The target is an anti-sigma factor antagonist from Pseudonocardia.

Target sequence: MGAATNSGDEILAAELLTDPSGPVICAVRGEVDMSNADELSVYLDSAFKAGPDVVVDLSGVTFLASAGVRVLLKAYTDRRGRRIAIVTNAAIEAVLRICGLTAVVPCRPTRSLAVRELVRSASAASGDGSPPVG

Starting minibinder: SRARLFRIYREKIEGFIRELERHAEEANEEERAKLEEVIEFFRENRDSLSPTLEQLEEPAELLTEANPDDPEAAFELRLRLGDIVAYLNALKA

The two are predicted to dock like this:
């Protein structure tokens, strides 16, 4: 029985969508480890080229090793005013929580909640509490 | 027997949790707060951790060798603990 080869597309895949309210959704599925963490990084770079607010939807991810967590943290650290929210399933949420990422990046159990988080934050930052400059 | 193996695992997991607690006591307040969340996860899930005994050796060495106030060392420890969680989730699947 031959060992499974890491061809990339069959183990990890992503789709970019734009939510009607504005955020780009990077919907990822499969498994992330050291062998393909760079592919995840490319997907995130593509998402941020499409817009400044990105939902990284990991609900379809079945395995997330620390190499993938490093990619997510780097995207957060390098965001430069752009915003990230993450959609998790229970297994992924536990990994991110243990690694400390949930303390700095909004993690939500559904795509709609993650989008709402970014839309709500944008409204608070730009309009709420700031009088118009006259 | 299986019952005896579970007791041995429980005792070793409890020992690992105590080492995490000791490391957190030596850390600054910010790192202690992060580690307490990790410790609570291991406490809540200790009965599910039985297959991880071999996976605990590297994080245990990091606990004895790392300066708890060194941000790089603290992050590396949490990544290794996260890998244990990922492995457990894959085994349950």
């Amino acid at each position: 029985m031959g060992a499974a080869t890491n061809s990339g597309d069959e183990i990890l895949a992503a789709e970019l969508l734009t939510d009607p309210s504005g955020p780009v959704i990077c919907a990822v599925r499969g498994e992330v480890d050291m062998s393909n963490a760079d592919e995840l990084s490319v997907y995130l770079d593509s998402a941020f080229k499409a817009g400044p607010d990105v939902v990284v939807d990991l609900s379809g991810v079945t395995f997330l090793a620390s190499a993938g967590v490093r990619v997510l943290l780097k995207a957060y650290t390098d965001r430069r005013g752009r915003r990230i929210a993450i959609v998790t399933n229970a297994a992924i949420e536990a990994v991110l929580r243990i690694c400390g990422l949930t303390a700095v990046v909004p993690c939500r159990p559904t795509r709609s909640l993650a989008v709402r988080e970014l839309v709500r934050s944008a409204s608070a930052a730009s309009g709420d509490g700031s009088p118009p400059v006259g | 027997s299986r019952a005896r193996l579970f007791r041995i695992y429980r005792e070793k997991i409890e020992g690992f949790i105590r080492e995490l607690e000791r490391h957190a006591e030596e850390a600054n307040e910010e790192e202690r707060a992060k580690l307490e969340e990790v410790i609570e996860f291991f406490r809540e899930n200790r009965d599910s951790l039985s297959p991880t005994l071999e996976q605990l050796e590297e994080p245990a060495e990091l606990l004895t060798e790392a300066n708890p106030d060194d941000p790089e060392a603290a992050f590396e420890l949490r990544l290794r603990l996260g890998d244990i969680v990922a492995y457990l989730n894959a085994l349950k699947a």

The structures and the changes in binding described here are a computational model's predictions, and none comes from an experiment.

## Position 85

What happens when V85F puts an aromatic ring on the binder's fourth helix? The predicted effect is negative. The binder's V85 rests against the target's A94, V95 and I98, a nonpolar patch on a helix, and phenylalanine reaches the same residues and no others. Meanwhile the binder's N89, a turn further along, loses its contact with the target's A91, including a hydrogen bond to the backbone. The ring probably takes more room than this patch offers and lifts its neighbour away. The starting design remains the incumbent, the best design so far.

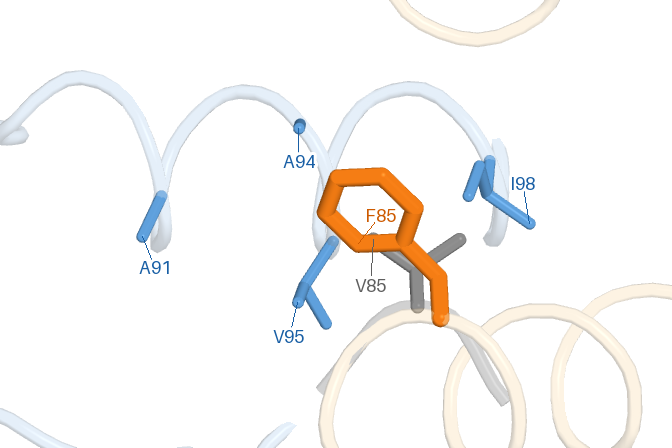
V85F beside the target's A91, A94, V95 and I98, with the old side chain in gray, the new one in orange and target residues in blue. Each close-up shows one of several predicted models, with close polar atoms joined by dashes; the text follows the consensus of the predictions, so the two can differ.

## Position 90

How does the same helix respond to A90L? Here the predicted effect is neutral. The binder's A90 touches F63, in a loop of the target, and so does the leucine that replaces it. A nonpolar side chain suits an aromatic partner, but the extra carbons find nothing new to touch. There seems to be room here without any reward for filling it, and the alanine stays.

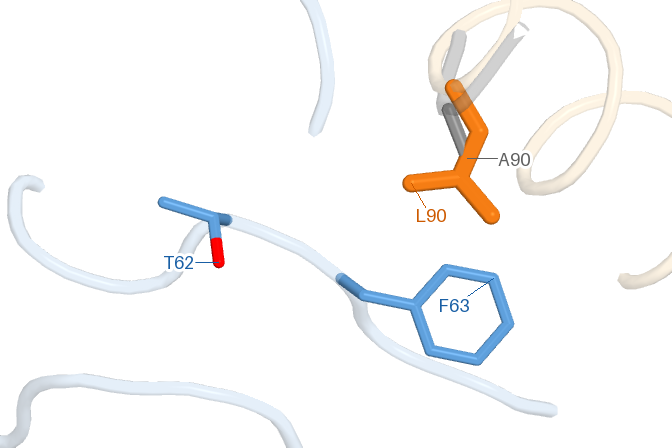
A90L with the target's T62 and F63.

## Position 86

And what about enlarging the alanine one turn earlier, with A86Y? This variant has a strongly negative predicted effect. The binder's A86 also lies against the target's F63, but with tyrosine in its place the model cannot settle on a bound arrangement. A likely reading is that the helix comes so close to the target here that a methyl group fits and a phenol ring does not. Sharing a partner does not give two positions the same amount of space. The swap is dropped.

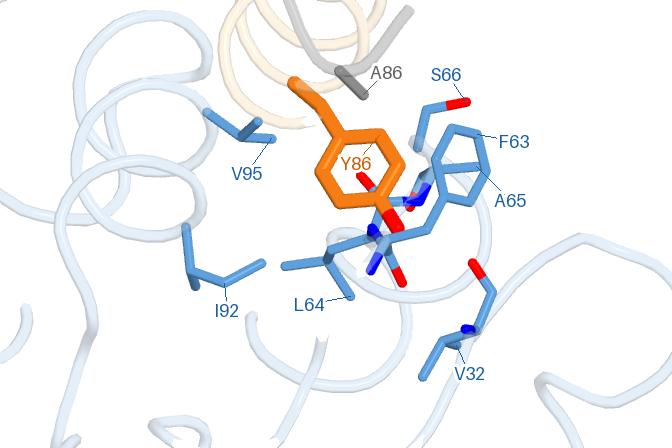
A86Y, with the variant laid onto the earlier design's pose, among target residues including F63, L64, A65, S66 and V95.

## Position 57

What comes of E57Q, which removes a negative charge from the binder's third helix? The effect on predicted binding is positive. Neither the glutamate nor the glutamine keeps up any contact with the target, so the contacts do not explain the gain. An amide in place of a carboxylate could alter long-range electrostatics or the way the helix sits, though that is conjecture. This variant becomes the incumbent, and Q57 is carried forward.

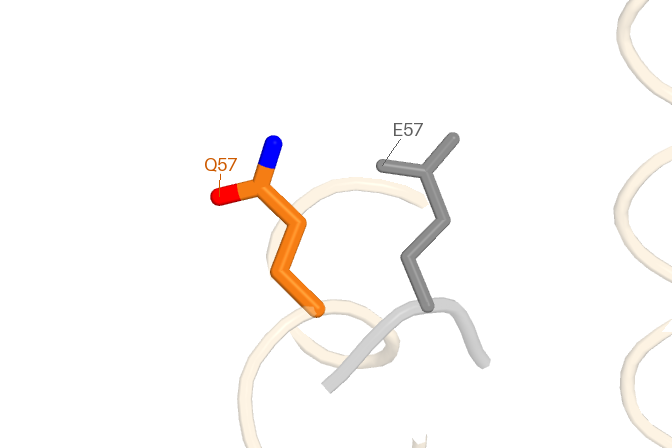
E57Q, with no target residue near enough to be drawn.

## Position 78

Back on the fourth helix, how does R78Q fare? Its predicted effect is negative, and large. In the incumbent, the binder's R78 lies against the target's C99 at the end of a helix, and in the starting design it also forms a hydrogen bond to that residue's backbone. With glutamine, no reliable complex emerges. Helix ends of this kind expose backbone carbonyls, which suit a long, positively charged hydrogen-bond donor. Glutamine is shorter and uncharged, and presumably cannot do the same job. R78 stays.

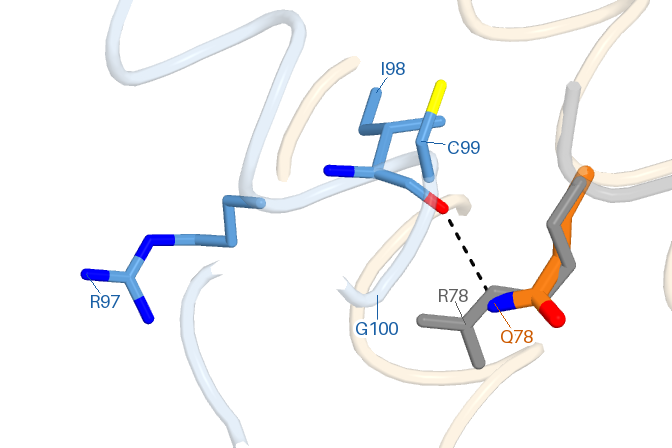
R78Q next to the target's R97, I98, C99 and G100.

## Position 56

What does L56F, one nonpolar side chain for another on the third helix, do to the design? The predicted effect is strongly positive. The binder's L56 has no lasting contact with the target, whereas F56 settles against the target's I98, a good nonpolar partner.

The interface also shifts around it. The binder's L53 now meets the target's A94, its L81 joins in on I98, and its R78 donates a hydrogen bond to the backbone of the target's R97. In exchange, the binder's second helix lets go, as E37 leaves the target's R97 and V38 leaves I98. The binder's V85 also parts from the target's A94. The gain may therefore come from a new seating, with the third helix taking over from the second, more than from the ring itself. The incumbent now carries both F56 and Q57.

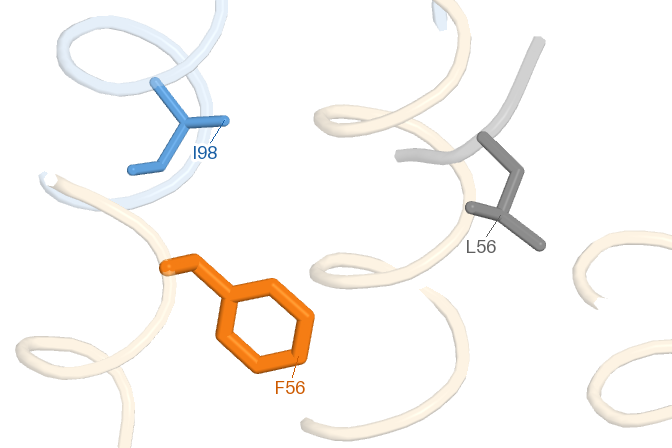
L56F and the target's I98, with the old binder laid onto the new pose.

## Position 92

Near the binder's C-terminus, what follows from K92Q? A large negative effect is predicted. Neither lysine nor glutamine holds on to the target at this position, yet the binder's L53, F56 and L81 all lose their contacts. Its V38 returns to the target's I98, its E37 forms a salt bridge with the target's R97, and its R80 gains a hydrogen bond to the target's S66.

This resembles a return to the earlier seating, and the new polar contacts apparently do not make up for the lost nonpolar ones. How the swap triggers the shift is unclear. The incumbent keeps K92.

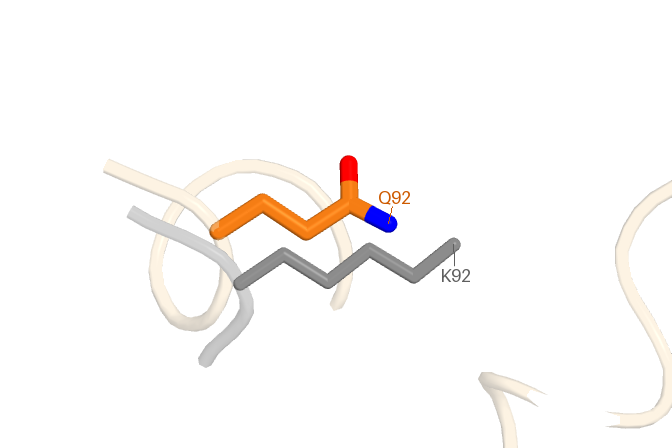
K92Q, with no target residue close enough to appear.

## Position 40

How about E40A, which trims a glutamate on the binder's second helix? The predicted effect is heavily negative. Position 40 makes no consistent contact with the target before or after, and no contact elsewhere is clearly gained or lost, so the interface offers no explanation. Removing a negative charge is predicted to help at position 57 and to hurt here, which argues against a simple rule about net charge. E40 is retained.

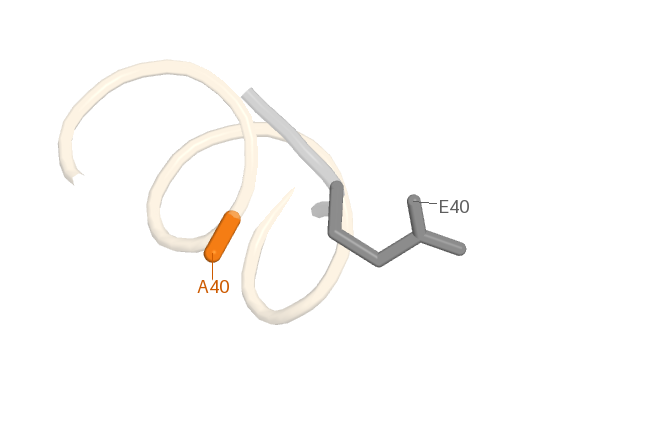
E40A, with the old binder laid onto the new pose and no target residue within drawing range.

## Position 51

What happens when P51L changes the loop leading into the binder's third helix? For this variant the predicted effect is sharply negative. Neither residue engages the target directly. However, the binder's L53 comes away from the target's A94, its F56 and L81 come away from I98, and its F41, on the second helix, moves onto I98 instead. Proline restricts the backbone, so it may help hold the third helix where it can reach the target. The incumbent stands.

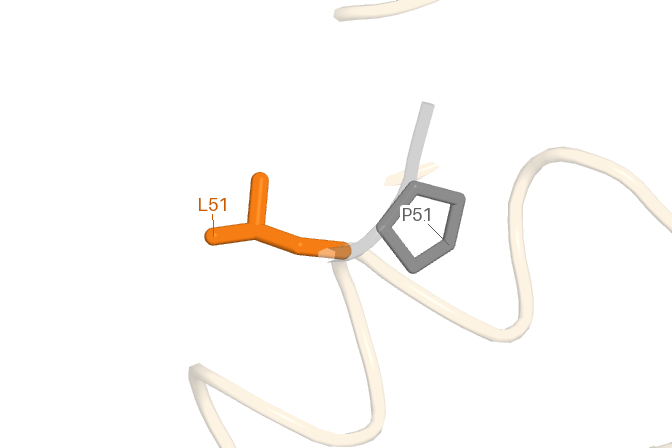
P51L, with no target residue near enough to show.

## Position 53

What is the result of putting a charge on the third helix with L53E? The predicted effect is roughly nil. Glutamate touches the target's A94 just as the binder's L53 does, and the binder's Q57 picks up a contact with the target's I98. Perhaps the methylene groups of glutamate are enough for so small a partner, while the carboxylate stays in water. With nothing gained, the incumbent keeps L53.

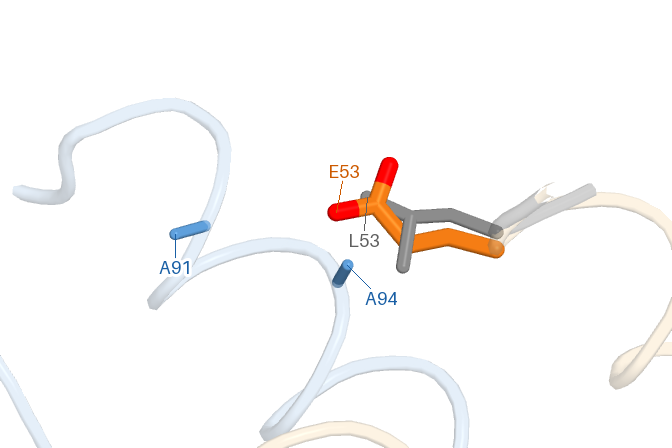
L53E alongside the target's A91 and A94.

## Position 81

And if L81T puts a smaller, more polar residue on the fourth helix? That comes out neutral in predicted effect. Threonine, which still has a methyl group to offer, keeps the contact that the binder's L81 makes with the target's I98. The binder's Q57 also comes to rest against the target's R97 and I98, which may offset the lost bulk. Leucine appears not to be essential here, though it stays in the incumbent.

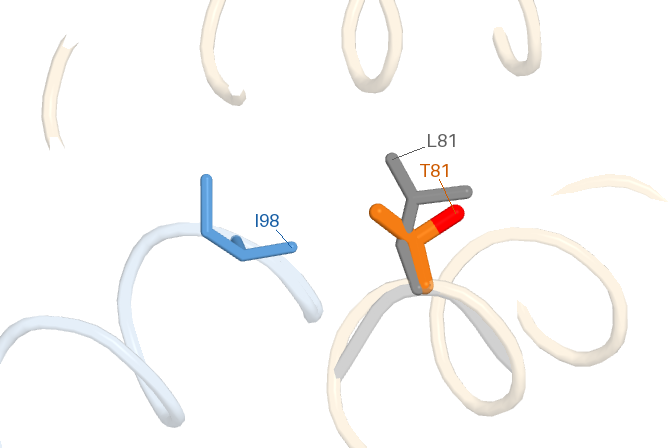
L81T beside the target's I98.

## Position 78 again

How does the binder take R78W? The prediction is a negative effect. In the incumbent, the binder's R78 lies along the target's C99 and forms hydrogen bonds to the backbone of the target's R97 and I98. Tryptophan keeps the C99 contact and extends to the target's G100, and the binder's V85 gains contact with the target's A94 and V95, but those hydrogen bonds are gone.

Taken with R78Q, this suggests that bulk can preserve a bound arrangement, while arginine's combination of reach, charge and hydrogen bonding serves the helix end best. R78 stays again.

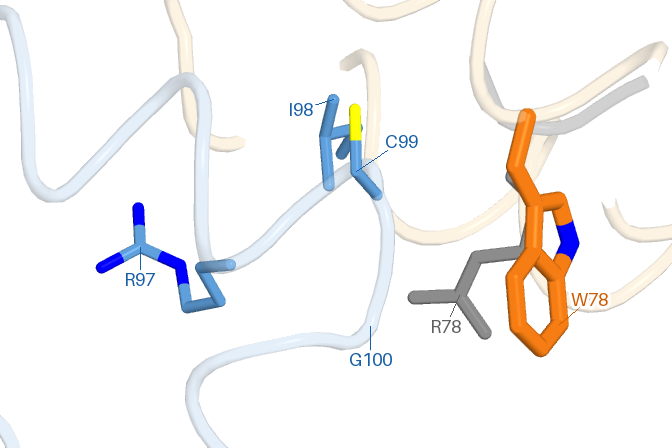
R78W with the target's R97, I98, C99 and G100.

## Position 56 again

What does the hydroxyl group added by F56Y bring? The predicted effect is negligible. Tyrosine leans on the target's I98 as the binder's F56 does, and the binder's Q57 also touches I98. The hydroxyl finds no hydrogen-bond partner on the target, so it seems to be tolerated without contributing. The incumbent is unchanged.

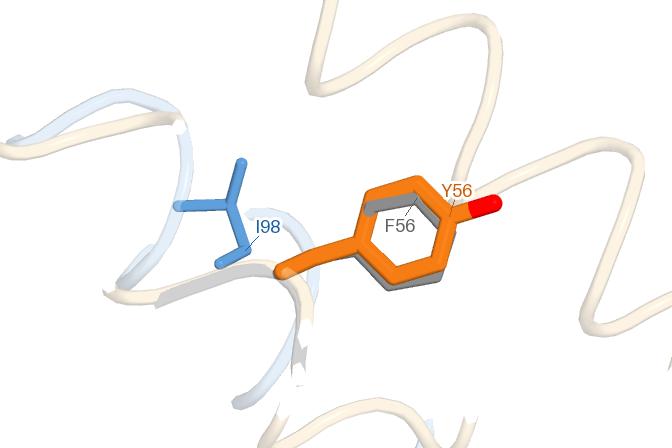
F56Y against the target's I98.

## Position 53 again

How does an aromatic ring fare on the third helix in L53F? The predicted effect is negative by a wide margin. The binder's L53 touches the target's A94, and phenylalanine loses that contact without finding another. Since glutamate is accepted here, shape seems to matter more than hydrophobicity: leucine and glutamate can both adapt to the space, while a broad, rigid ring perhaps cannot. The swap is not kept.

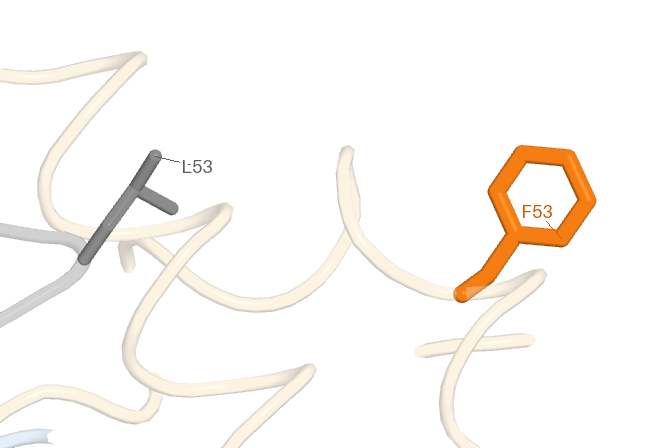
L53F, with the old binder laid onto the new pose and no target residue close enough to be drawn.

## Position 56 with valine

What happens when F56V replaces the ring with a short, branched side chain? Overall the predicted effect is neutral. Valine still reaches the target's I98, and the binder's V85 gains a contact with the target's V95. Phenylalanine, tyrosine and valine thus perform about equally, so neither aromaticity nor size explains their advantage over the original leucine. What they share is the contact with I98, and why leucine misses it remains unexplained. F56 stays.

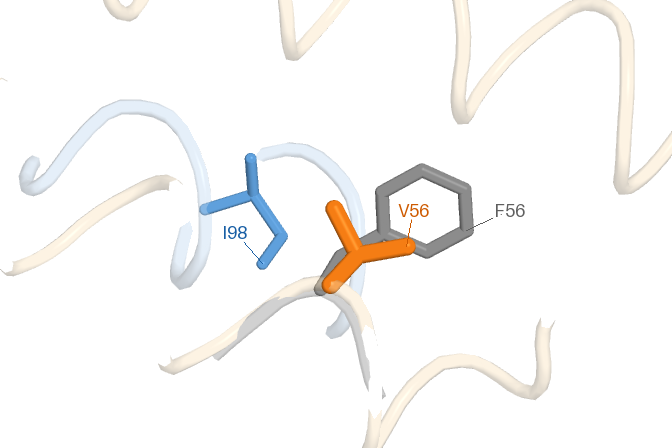
F56V next to the target's I98.

## Position 83

What comes of reversing a charge on the fourth helix with D83R? A strongly negative effect is predicted. The binder's D83 sits against the target's S66 and forms hydrogen bonds to both its side chain and its backbone. With arginine, the model finds no dependable way to place the binder. S66 lies at the start of a target helix, where exposed backbone NH groups favor a short, negatively charged acceptor. Arginine is a long, positive donor and probably cannot replace that anchor. The incumbent keeps D83.

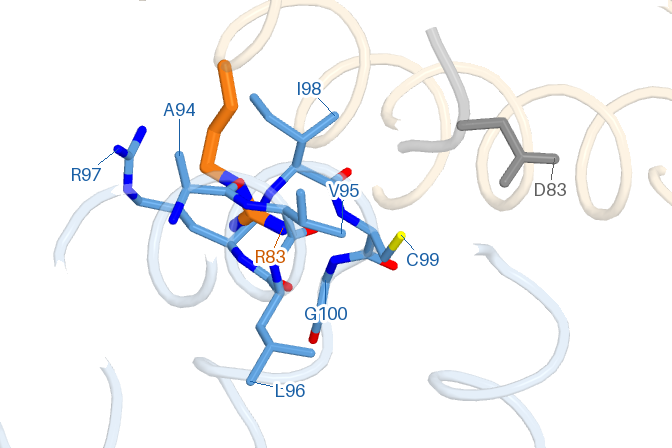
D83R, with the variant laid onto the earlier design's pose, shown with the target's residues A94 through G100.

## What the target wants

The best design overall carries E57Q and L56F. Its predicted binding is far better than that of the starting design, and its interface is modelled with confidence.

Final sequence: SRARLFRIYREKIEGFIRELERHAEEANEEERAKLEEVIEFFRENRDSLSPTLEQFQEPAELLTEANPDDPEAAFELRLRLGDIVAYLNALKA

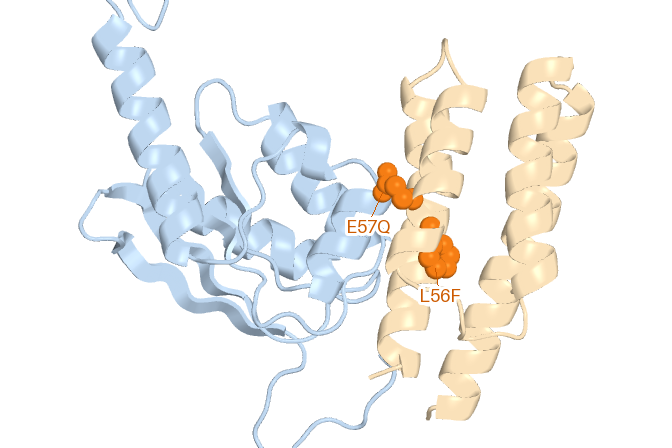
The whole final complex, with the target in pale blue, the binder in pale orange and the side chains that differ from the start as orange spheres.

The predictions favor a binder whose fourth helix carries most of the interface, with a polar anchor at each of two helix ends on the target. The binder's D83 supplies a short acceptor for the target's S66, and its R78 a long, charged donor for the backbone of the target's R97 and I98. Around them, the binder's L79 lies against the target's S66, V69, R70 and C99, F75 meets the target's L73, E76 forms a salt bridge with the target's R70, Y87 touches the target's F63, and N89 forms a hydrogen bond to the backbone of the target's A91. These five supporting positions are never varied, so their preferences are untested.

The predictions also favor covering the target's I98 with nonpolar surface, supplied by the binder's F56, A60, L81 and V85, with the third helix engaged in place of the second. There is some latitude: position 56 accepts phenylalanine, tyrosine or valine, position 81 leucine or threonine, and position 53, facing the target's A94, leucine or glutamate. Away from direct contact, the model prefers Q57 and the original E40, P51 and K92.

What the predictions disfavor is an aromatic ring at binder positions 53, 85 or 86, where the original smaller side chains do better, and any swap that gives up the hydrogen bonding of R78 or D83.